Substitutions in an antibody Fv against an actinomycete peptidase domain protein

The target was a peptidase S24/S26A/S26B/S26C domain-containing protein from Actinomycetes, or possibly one domain of it. All structures and binding changes described here were computed for each variant, and none was measured.

Target sequence: MVGRVFRTRVTGHHRGWRAVTVRGPSMSTALSDDDVVLARFGRSARPGDVVLVRWPARPDQLSVKRAVRPEGALWWVEGDNPFGSTDSRTLGPAEVVAVVTRRLWPRPRRL

Starting design: VH: QITLKESGPTLVKPTQTLTLTCTFSGFSLSTEGVIVSWIRQPPGKALEWLALILGNGATINNPSLKSRLTVTKDTSKNQVVLTMTNMDPVDTATYYCARIDNYDSFDYWGQGTLVTVSS VL: DIQMTQSPSSLSTSVGDRVTITCRASQGIDNYLAWYQQKPGKAPKLLIYEASNLQSGVASRFSGSGSGTDFTFTISSLQPEDVATYFCQQYYDDPLTFGQGTKLEIK

Computed backbone of the complex, before any changes:
Amino acid sequence: MVGRVFRTRVTGHHRGWRAVTVRGPSMSTALSDDDVVLARFGRSARPGDVVLVRWPARPDQLSVKRAVRPEGALWWVEGDNPFGSTDSRTLGPAEVVAVVTRRLWPRPRRL
Amino acid sequence: QITLKESGPTLVKPTQTLTLTCTFSGFSLSTEGVIVSWIRQPPGKALEWLALILGNGATINNPSLKSRLTVTKDTSKNQVVLTMTNMDPVDTATYYCARIDNYDSFDYWGQGTLVTVSS
Amino acid sequence: DIQMTQSPSSLSTSVGDRVTITCRASQGIDNYLAWYQQKPGKAPKLLIYEASNLQSGVASRFSGSGSGTDFTFTISSLQPEDVATYFCQQYYDDPLTFGQGTKLEIK
């Protein structure tokens, strides 16, 4: 299973705040399908951050994952769900486009 | 020609609910990355951020004020509304609405409206 | 919450002097810091964003520097119209927080 974001236009933006809808279970139990989160575009990640990533192998889609470690200009990222995540263990490192800092809906919570 | 203007009552009694409207022009909340925020300043004191609302209607409130704050929008009227319950004299302040731009700073502010909470 | 501690609280100096104001964040905020000018009875005006970038239309005598936790705002040569309160604001994380301000006066 792949936790990903869709229907969001994210290309070409260096900074800014965006509301983004989580799709899929890969970030369970930190985030659930249909959670709305705050993404900070253009912000540098730190290990342990929840991040919005673009995969070199799948450039048309964004995924929500946890940043584990930098690997050059990219990041090794993993889903929190122990029962399934398609992430860097399968796809290799990814480009971080935003840091996800909190859930906005259904219940606000800092991430 | 970006402008914001706060409107609403200038005098409120303790325990009442304050409702303030921010009317803006020269931009739209439907534009990606555009945010409207409420900030207040008690006389002679520091600014305090209250809340913000994104174009999709999602909000973030200052946790120090918790459930007292509600922010809503009417995109067709270019308006954002702050509702603050259980007003107290310590809530006496000038209330501002302001825009957050793509650089995440408050680049345009309304003139502010002084709200006095007193019997 | 990220606390912003500003120094000094007030400052009185002469036209033409260099003015320096500092701001310290309680944790690292990278360059997510803005500086504002507020004149009595007026709304704040953005001067500096991203710690060091001058907002369009702002006089070049204003500047900012720093990253992480320690930030400096400078007026290279004080002018009479610069009498105001100046404050920093972090936008690294919510809640957004402001320094308490530095009231600048001319002797």
């Amino acid at each position: 299973m792949v936790g990903r974001v869709f229907r969001t236009r994210v290309t070409g933006h260096h900074r800014g705040w965006r509301a983004v809808t989580v799709r899929g279970p890969s970030m369970s139990t930190a985030l659930s399908d249909d959670d709305v989160v705050l993404a900070r575009f253009g912000r540098s990640a730190r290990p342990g951050d929840v991040v919005l990533v673009r995969w070199p192998a799948r450039p048309d889609q964004l995924s929500v994952k946890r940043a584990v470690r930098p690997e050059g200009a990219l990041w090794w990222v993993e889903g929190d769900n122990p029962f399934g995540s398609t992430d860097s263990r399968t796809l290799g490192p990814a480009e971080v486009v935003a840091v996800v800092t909190r859930r906005l809906w259904p219940r606000p919570r800092r991430l | 020609q970006i402008t914001l203007k706060e409107s609403g009552p200038t005098l409120v009694k303790p325990t009442q609910t304050l409702t303030l409207t921010c009317t803006f022009s020269g931009f739209s909340l439907s534009t990606e990355g555009v945010i409207v925020s409420w900030i207040r300043q008690p006389p002679g004191k520091a600014l305090e951020w209250l809340a913000l609302i994104l174009g999709n209607g999602a909000t973030i409130n200052n946790p120090s004020l918790k459930s007292r704050l509600t922010v809503t929008k009417d995109t067709s009227k270019n308006q954002v509304v702050l509702t603050m319950t259980n007003m107290d004299p310590v809530d006496t302040a000038t209330y501002y609405c302001a825009r957050i731009d793509n650089y995440d700073s408050f680049d345009y502010w309304g003139q502010g409206t002084l709200v006095t909470v007193s019997s | 919450d990220i606390q912003m501690t500003q120094s000094p609280s007030s400052l009185s100096t002469s036209v033409g002097d260099r003015v320096t104001i500092t701001c310290r964040a309680s944790q690292g905020i990278d360059n997510y810091l803005a500086w504002y000018q507020q004149k009595p009875g007026k709304a704040p005006k953005l001067l500096i964003y991203e710690a060091s970038n001058l907002q369009s239309g702002v006089a070049s005598r204003f500047s900012g520097s720093g990253s992480g936790t320690d930030f400096t705002f400078t007026i290279s040569s004080l002018q009479p119209e610069d009498v105001a309160t100046y404050f920093c604001q972090q936008y690294y994380d919510d809640p957004l927080t402001f320094g308490q301000g530095t009231k600048l006066e001319i002797k």

Binder residues carry H: for the heavy chain or L: for the light chain, and target residues have no prefix. Numbering runs sequentially along each chain rather than following an antibody scheme.

The starting design surrounded the target's W17 with H:I35, H:L52, H:L54, H:I60 and L:L96, while H:D104 hydrogen-bonded to it. H:A58 and H:I60 rested against L104. Acidic side chains formed salt bridges with the target's arginines: H:E32 with R18, H:D104 with R40, L:E50 with R15, L:D93 with R110, and L:D94 with R102 and R110. Each design was compared with the parent sequence, meaning the best one found up to that point.

1. In terms of predicted binding, H:I35V and H:A58F together made the binder superior to the starting design. In CDR-H1, the smaller valine still touched W17. In CDR-H2, phenylalanine reached beyond alanine's contact with L104 to V36 and W105, while H:L54 lost contact with R18. Fuller coverage of this hydrophobic patch may have helped, but neither substitution was tested alone. Both were carried forward.

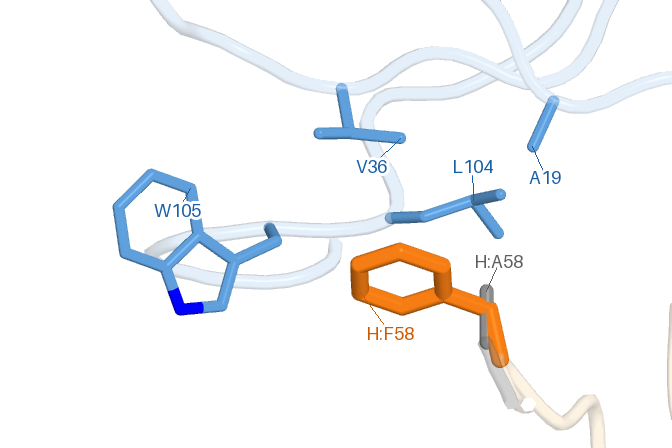
H:A58F beside A19, V36, L104 and W105, with the old side chain in gray, the new one in orange and target residues in blue. Each close-up shows one of several predicted models, with close polar atoms joined by dashes; some don't hold up in repeat predictions, and the text doesn't count them.

2. With H:N102D engineered into CDR-H3, the binder was predicted to be a looser partner. Asparagine had rested on the target's H14 and shared a backbone hydrogen bond with R15, whereas aspartate only grazed R15 and G16. H:D104 lost its hydrogen bond to G16, and L:Y32 and L:E50 stopped packing against R15. The added charge found no salt bridge despite the nearby arginine, and the parent sequence was kept.

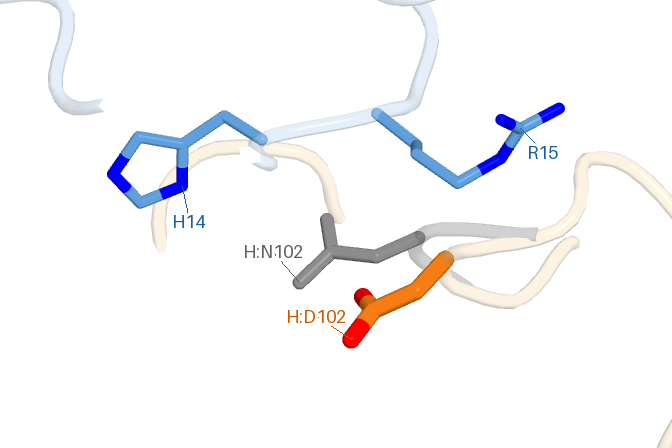
H:N102D with target residues H14 and R15.

3. The computed binding call for H:D101N was essentially no change. Neither aspartate nor asparagine made lasting contact with the target, which may explain why removing this CDR-H3 charge mattered little. Contacts of H:L54 with W17, H:D104 with G16 and L:Y32 with R15 disappeared without evident cost. The substitution was not adopted.

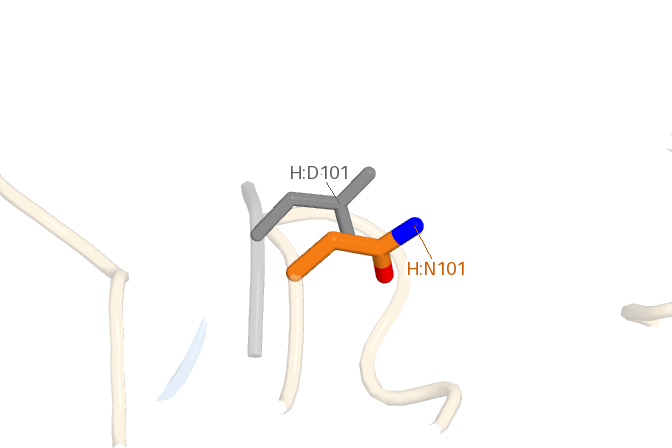
H:D101N, with no target residue close enough to be drawn.

4. The design carrying H:F58S roughly matched the parent sequence in predicted binding. Serine kept the contact with L104 but gave up V36 and W105. The ring's extra reach therefore seemed dispensable, a reason not to credit the first design's gain to phenylalanine alone. H:F58 stayed.

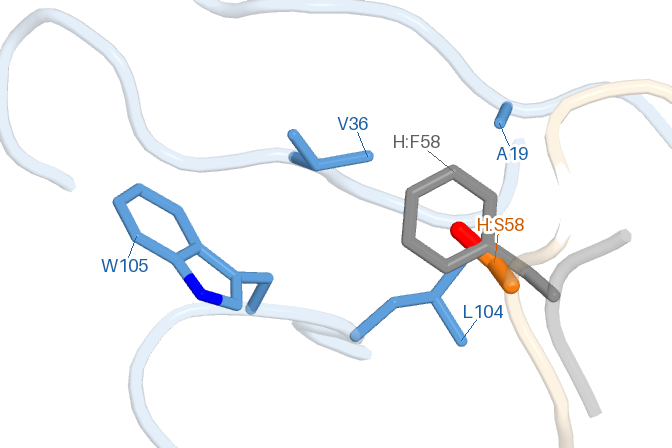
H:F58S with target residues A19, V36, L104 and W105.

5. H:F58T made the binder inferior to the parent sequence in modelled binding. Like serine, threonine touched L104 and lost V36 and W105, so the contacts did not explain the different outcomes. Its branching close to the backbone may have suited this part of CDR-H2 poorly. It was discarded.

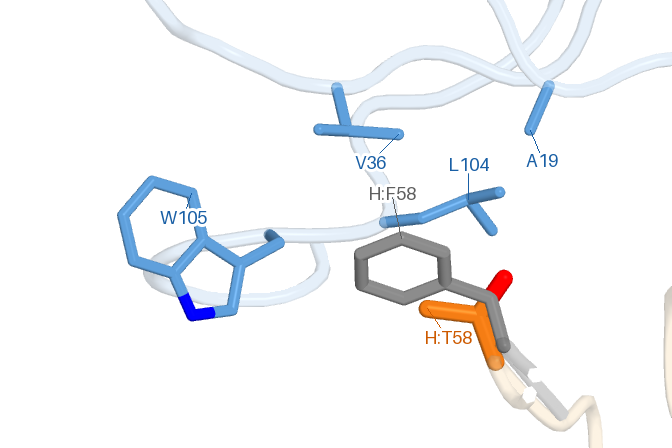
H:F58T with target residues A19, V36, L104 and W105.

6. Once H:V35Y was introduced, the target was expected to find the binder a looser partner. Tyrosine kept valine's contact with W17 and added a hydrogen bond to that residue's backbone. H:D104 gained contact with G16 and L:D94 with W17, while H:I60 lost R102. The large ring may have crowded a site that accommodated isoleucine and valine, outweighing the new bond. Valine was retained.

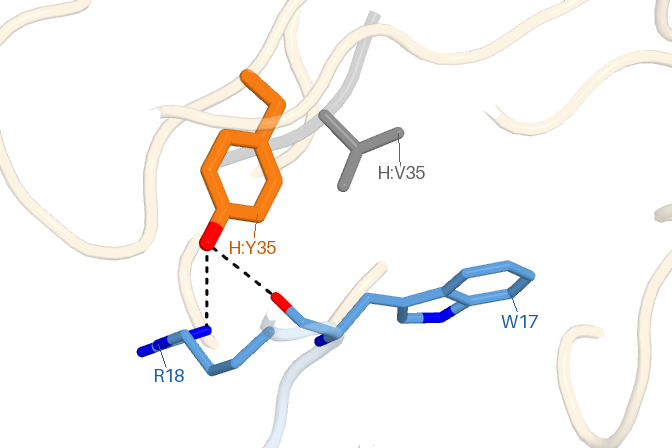
H:V35Y with target residues W17 and R18.

7. The predicted binding call for L:P95D was a gain. Proline in CDR-L3 had only brushed R110, whereas aspartate formed salt bridges with R102 and R110. Placing a carboxylate between these arginines was the likely benefit, although removing proline may also have let the loop adjust. H:L54 gained contact with L38, and backbone hydrogen bonds appeared from H:N102 to R15 and L:Y91 to R43. The H:D104, L:Y32 and L:E50 contacts lost in design 2 were lost here too, suggesting they were not decisive. This design became the parent sequence.

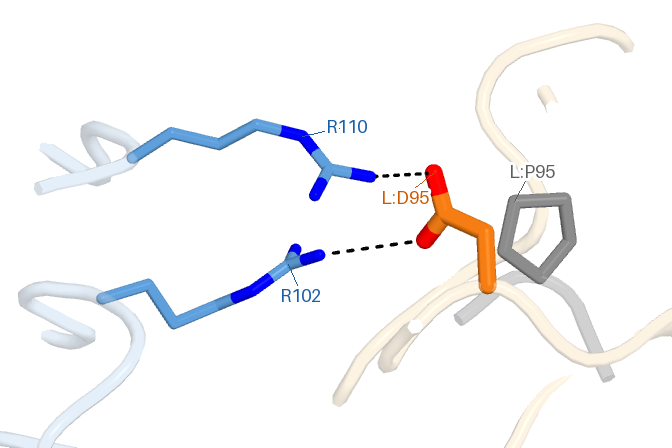
L:P95D with target residues R102 and R110.

8. The design carrying H:L54Y fell far short of the parent sequence in predicted binding. Leucine in CDR-H2 had nestled against W17, A19 and L38. With tyrosine, the complex could not be modelled reliably, so its contacts were unknown. A longer, rigid ring with a polar tip plausibly did not fit this hydrophobic space. Leucine was kept.

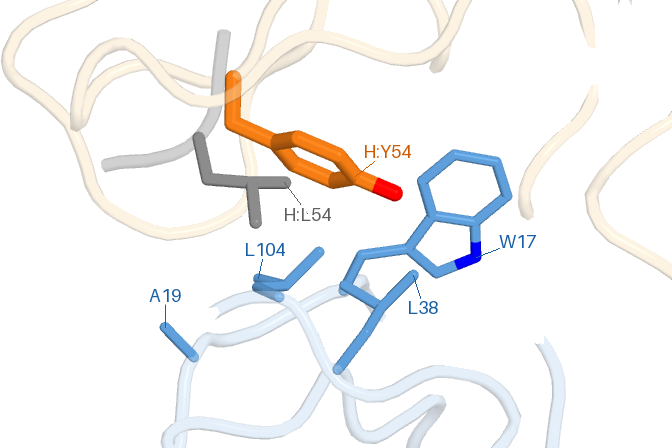
H:L54Y with target residues W17, A19, L38 and L104.

9. In computed binding, L:D94Y with L:D95E left the binder far inferior to the parent sequence. L:D94 had formed salt bridges with R40 and R102 and a hydrogen bond with T101. Tyrosine lost these while still lying against W17, L38 and R102. The longer L:E95 paired with R102 but no longer with R110, and H:I60 lost W17 and R102. A new salt bridge from L:D93 to R102 did not compensate. Disrupted charge pairing was the probable cause, though the blame could not be divided, and both substitutions were dropped.

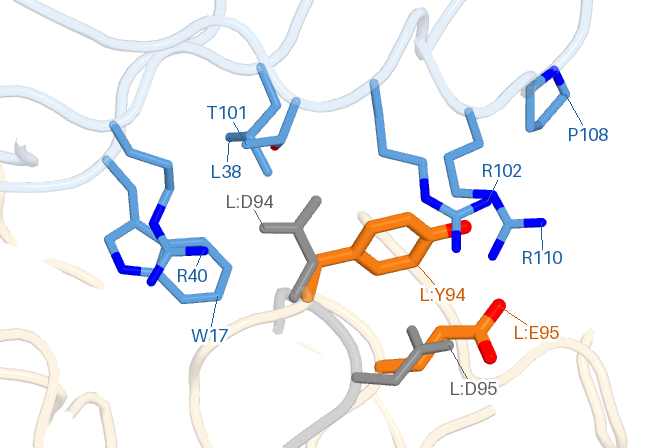
L:D94Y and L:D95E with target residues including W17, R40, T101, R102 and R110.

10. With H:G33W in CDR-H1, the binder was predicted to be a largely unchanged partner. Glycine had scarcely reached R18, while tryptophan spread across R15, G16, R18 and F41. H:N102 traded its backbone hydrogen bond to R15 for packing. There appeared to be room for bulk here, but the extra contact brought no clear benefit, and glycine remained.

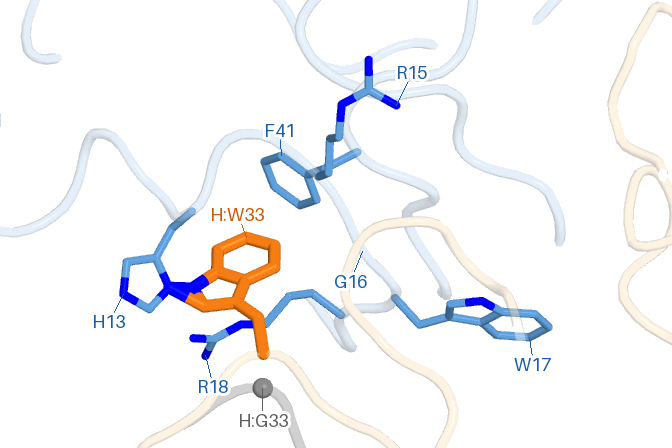
H:G33W with target residues including R15, G16, R18 and F41.

11. The modelled binding call for H:I60W with H:N102E was about no change. Tryptophan kept isoleucine's contacts with R102 and L104 but exchanged W17 for P108. Glutamate lost asparagine's backbone hydrogen bond to R15 and only skimmed R15 and G16. Elsewhere, H:D104 gained a salt bridge with R43 as L:D95 lost its bridge with R102. Gains and losses may have cancelled, and neither substitution was carried forward.

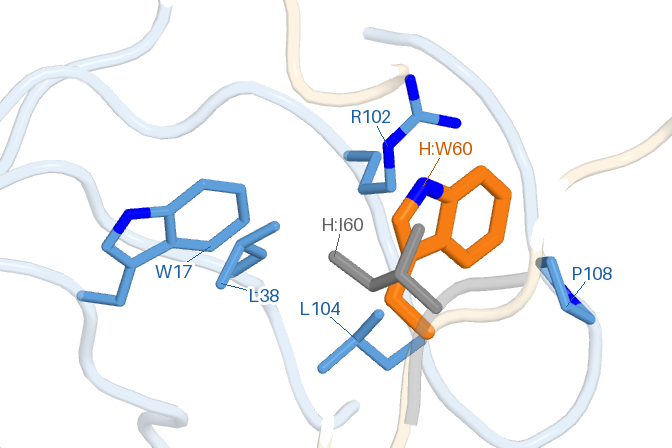
H:I60W with target residues W17, L38, R102, L104 and P108.

12. The design carrying L:D94W greatly underperformed the parent sequence in predicted binding. Tryptophan still touched W17, L38 and R102, but could not reproduce aspartate's salt bridges with R40 and R102 or its hydrogen bond with T101. H:L54 also lost L38, and H:I60 lost R102. This single substitution suggested that aromatic bulk was a poor replacement for a small polar group here, and it was rejected.

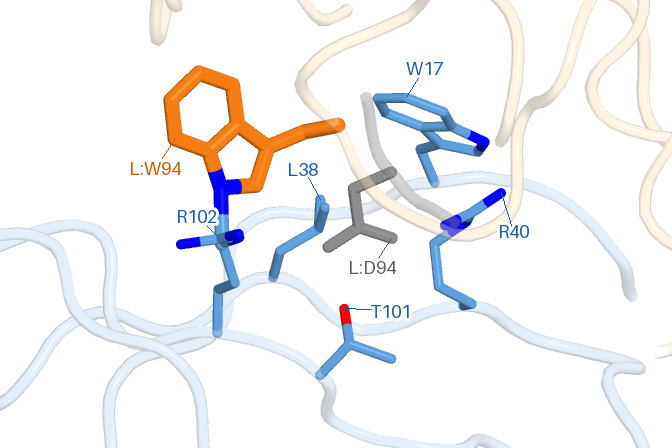
L:D94W with target residues W17, L38, R40, T101 and R102.

13. H:N102D with L:Y92D left the binder on par with the parent sequence in computed binding. H:D102 again made only glancing contact with R15 and G16. In CDR-L3, L:D92 kept the backbone hydrogen bond to R43 and replaced tyrosine's packing and hydrogen bond at R46 with salt bridges to R43 and R46. H:D104 also paired with R43. These bridges may have offset the penalty seen in design 2, but the parent sequence had since changed and L:Y92D was not tested alone. Neither was kept.

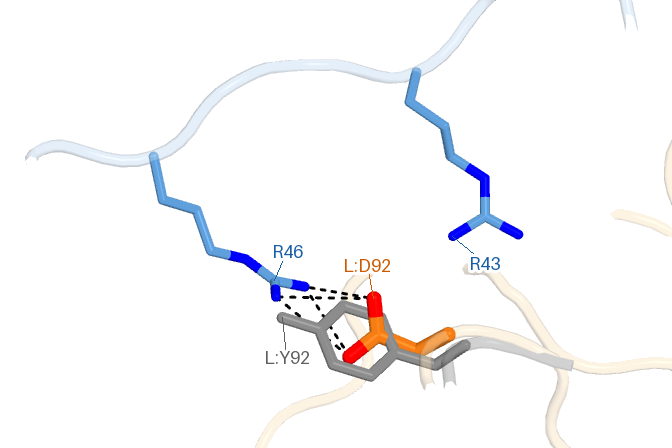
L:Y92D with target residues R43 and R46.

14. When L:L96F was built into CDR-L3, the binder was predicted to be a much looser partner. Both side chains touched W17, but with phenylalanine H:I60 lost W17, and L:D94 no longer packed against L38 and T101. New contacts from H:V35 to W17 and H:F58 to A19 did not make up for this. The larger ring probably displaced its neighbours around W17, so leucine stayed.

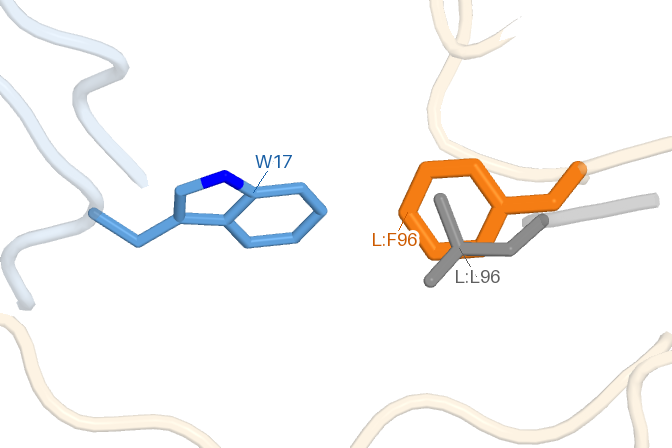
L:L96F with target residue W17.

15. The predicted binding call for L:D94N was a loss. Asparagine, nearly the same shape as aspartate, stayed against W17, L38 and R102 and hydrogen-bonded to R40 and T101, but the salt bridges were gone. Although some heavy-chain contacts also shifted, this pointed to a role for the charge itself. The loss was smaller than with tryptophan, suggesting that size and hydrogen bonding counted too. Aspartate was retained.

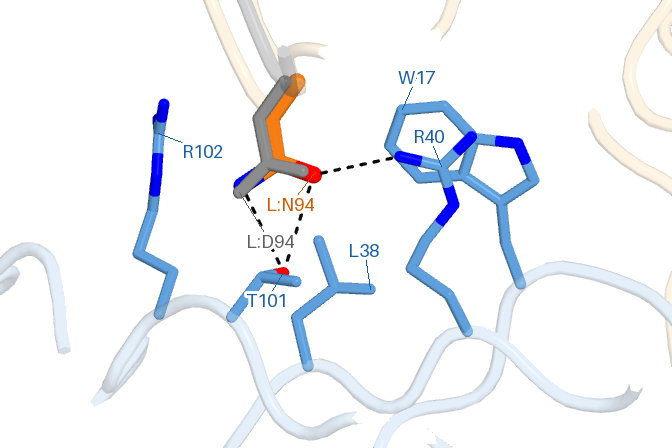
L:D94N with target residues W17, L38, R40, T101 and R102.

16. The design carrying L:Y91T approximately matched the parent sequence in modelled binding. Threonine preserved tyrosine's backbone hydrogen bonds to R40 and R43, and neighbouring L:Y92 gained one to R40. Because these bonds involved the backbone, the aromatic ring presumably contributed little. The parent sequence stood.

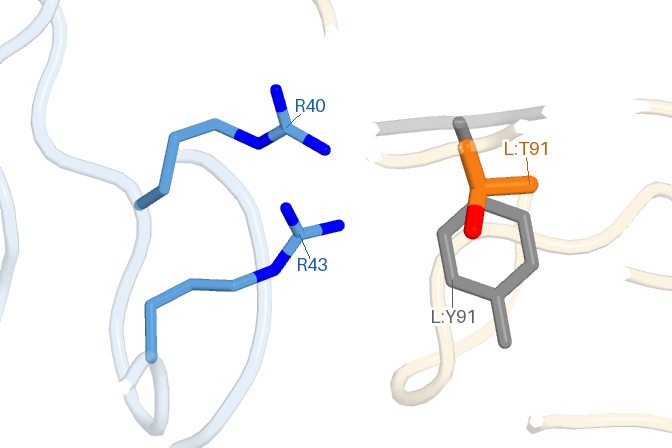
L:Y91T with target residues R40 and R43.

17. In terms of predicted binding, H:F58D put the binder about level with the parent sequence. Aspartate touched L104 without reaching V36 or W105 and formed no salt bridge, while H:N56 gained contact with A19. As with serine, the position seemed to tolerate a small polar residue. The substitution was not adopted.

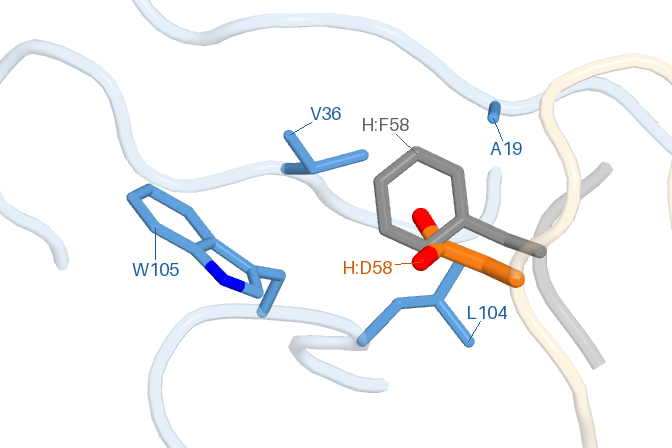
H:F58D with target residues A19, V36, L104 and W105.

18. With H:N102R, the target was expected to find the binder much the same partner. Arginine lay against R15 in place of asparagine's backbone hydrogen bond, and H:V35 regained contact with W17. That bond thus appeared replaceable, and the flexible side chain may have kept its positive charge clear of the target's. Asparagine remained.

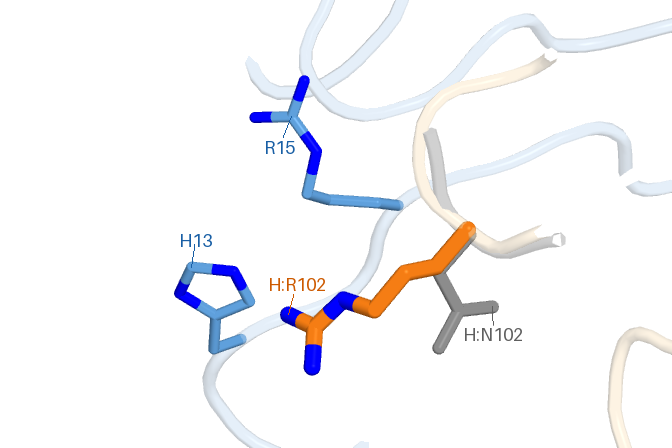
H:N102R with target residues H13 and R15.

The best overall was design 7, which carried H:I35V, H:A58F and L:P95D. It was predicted to bind far better than the starting design, and its interface was modelled with confidence.

Final design: VH: QITLKESGPTLVKPTQTLTLTCTFSGFSLSTEGVVVSWIRQPPGKALEWLALILGNGFTINNPSLKSRLTVTKDTSKNQVVLTMTNMDPVDTATYYCARIDNYDSFDYWGQGTLVTVSS VL: DIQMTQSPSSLSTSVGDRVTITCRASQGIDNYLAWYQQKPGKAPKLLIYEASNLQSGVASRFSGSGSGTDFTFTISSLQPEDVATYFCQQYYDDDLTFGQGTKLEIK

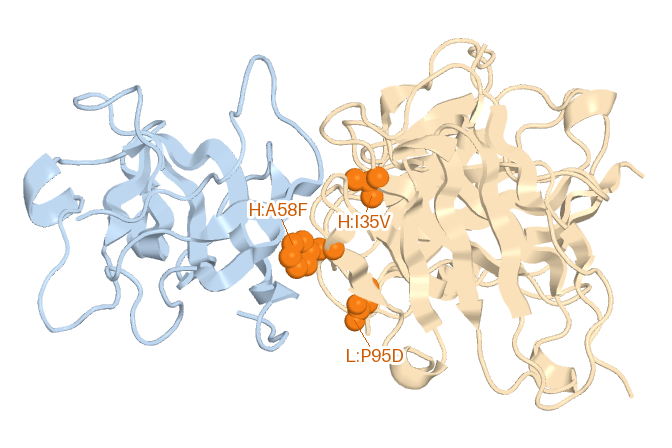
The whole final complex, with the target in pale blue, the binder in pale orange and the side chains that differ from the start as orange spheres.

The predictions favored a binder that fitted closely around W17 and met the surrounding arginines with well-placed acids. H:L52, H:L54, H:I60 and L:L96 supplied the hydrophobic contacts, while H:D104 linked W17 and R40. Leucine was preferred at H:54 and L:96, and valine at H:35. Aromatic replacements at these positions were disfavored, strongly so at H:54 and L:96.

In CDR-L3, the predictions favored aspartate at L:94, facing R40, T101 and R102, and at L:95, facing R102 and R110. Neutralizing or enlarging L:D94 was a change to avoid. L:D30, L:E50 and L:D93 also paired with arginines, though they were never varied. Negative charge did not help everywhere, since aspartate alone at H:102 found no partner and lowered predicted binding.

Other positions allowed more freedom without a predicted gain. H:33 accepted tryptophan, L:91 threonine and H:102 arginine, while H:58 accepted phenylalanine, serine or aspartate but not threonine. Above all, the predictions favored keeping aliphatic side chains around W17 and short acidic ones within reach of R40, R102 and R110.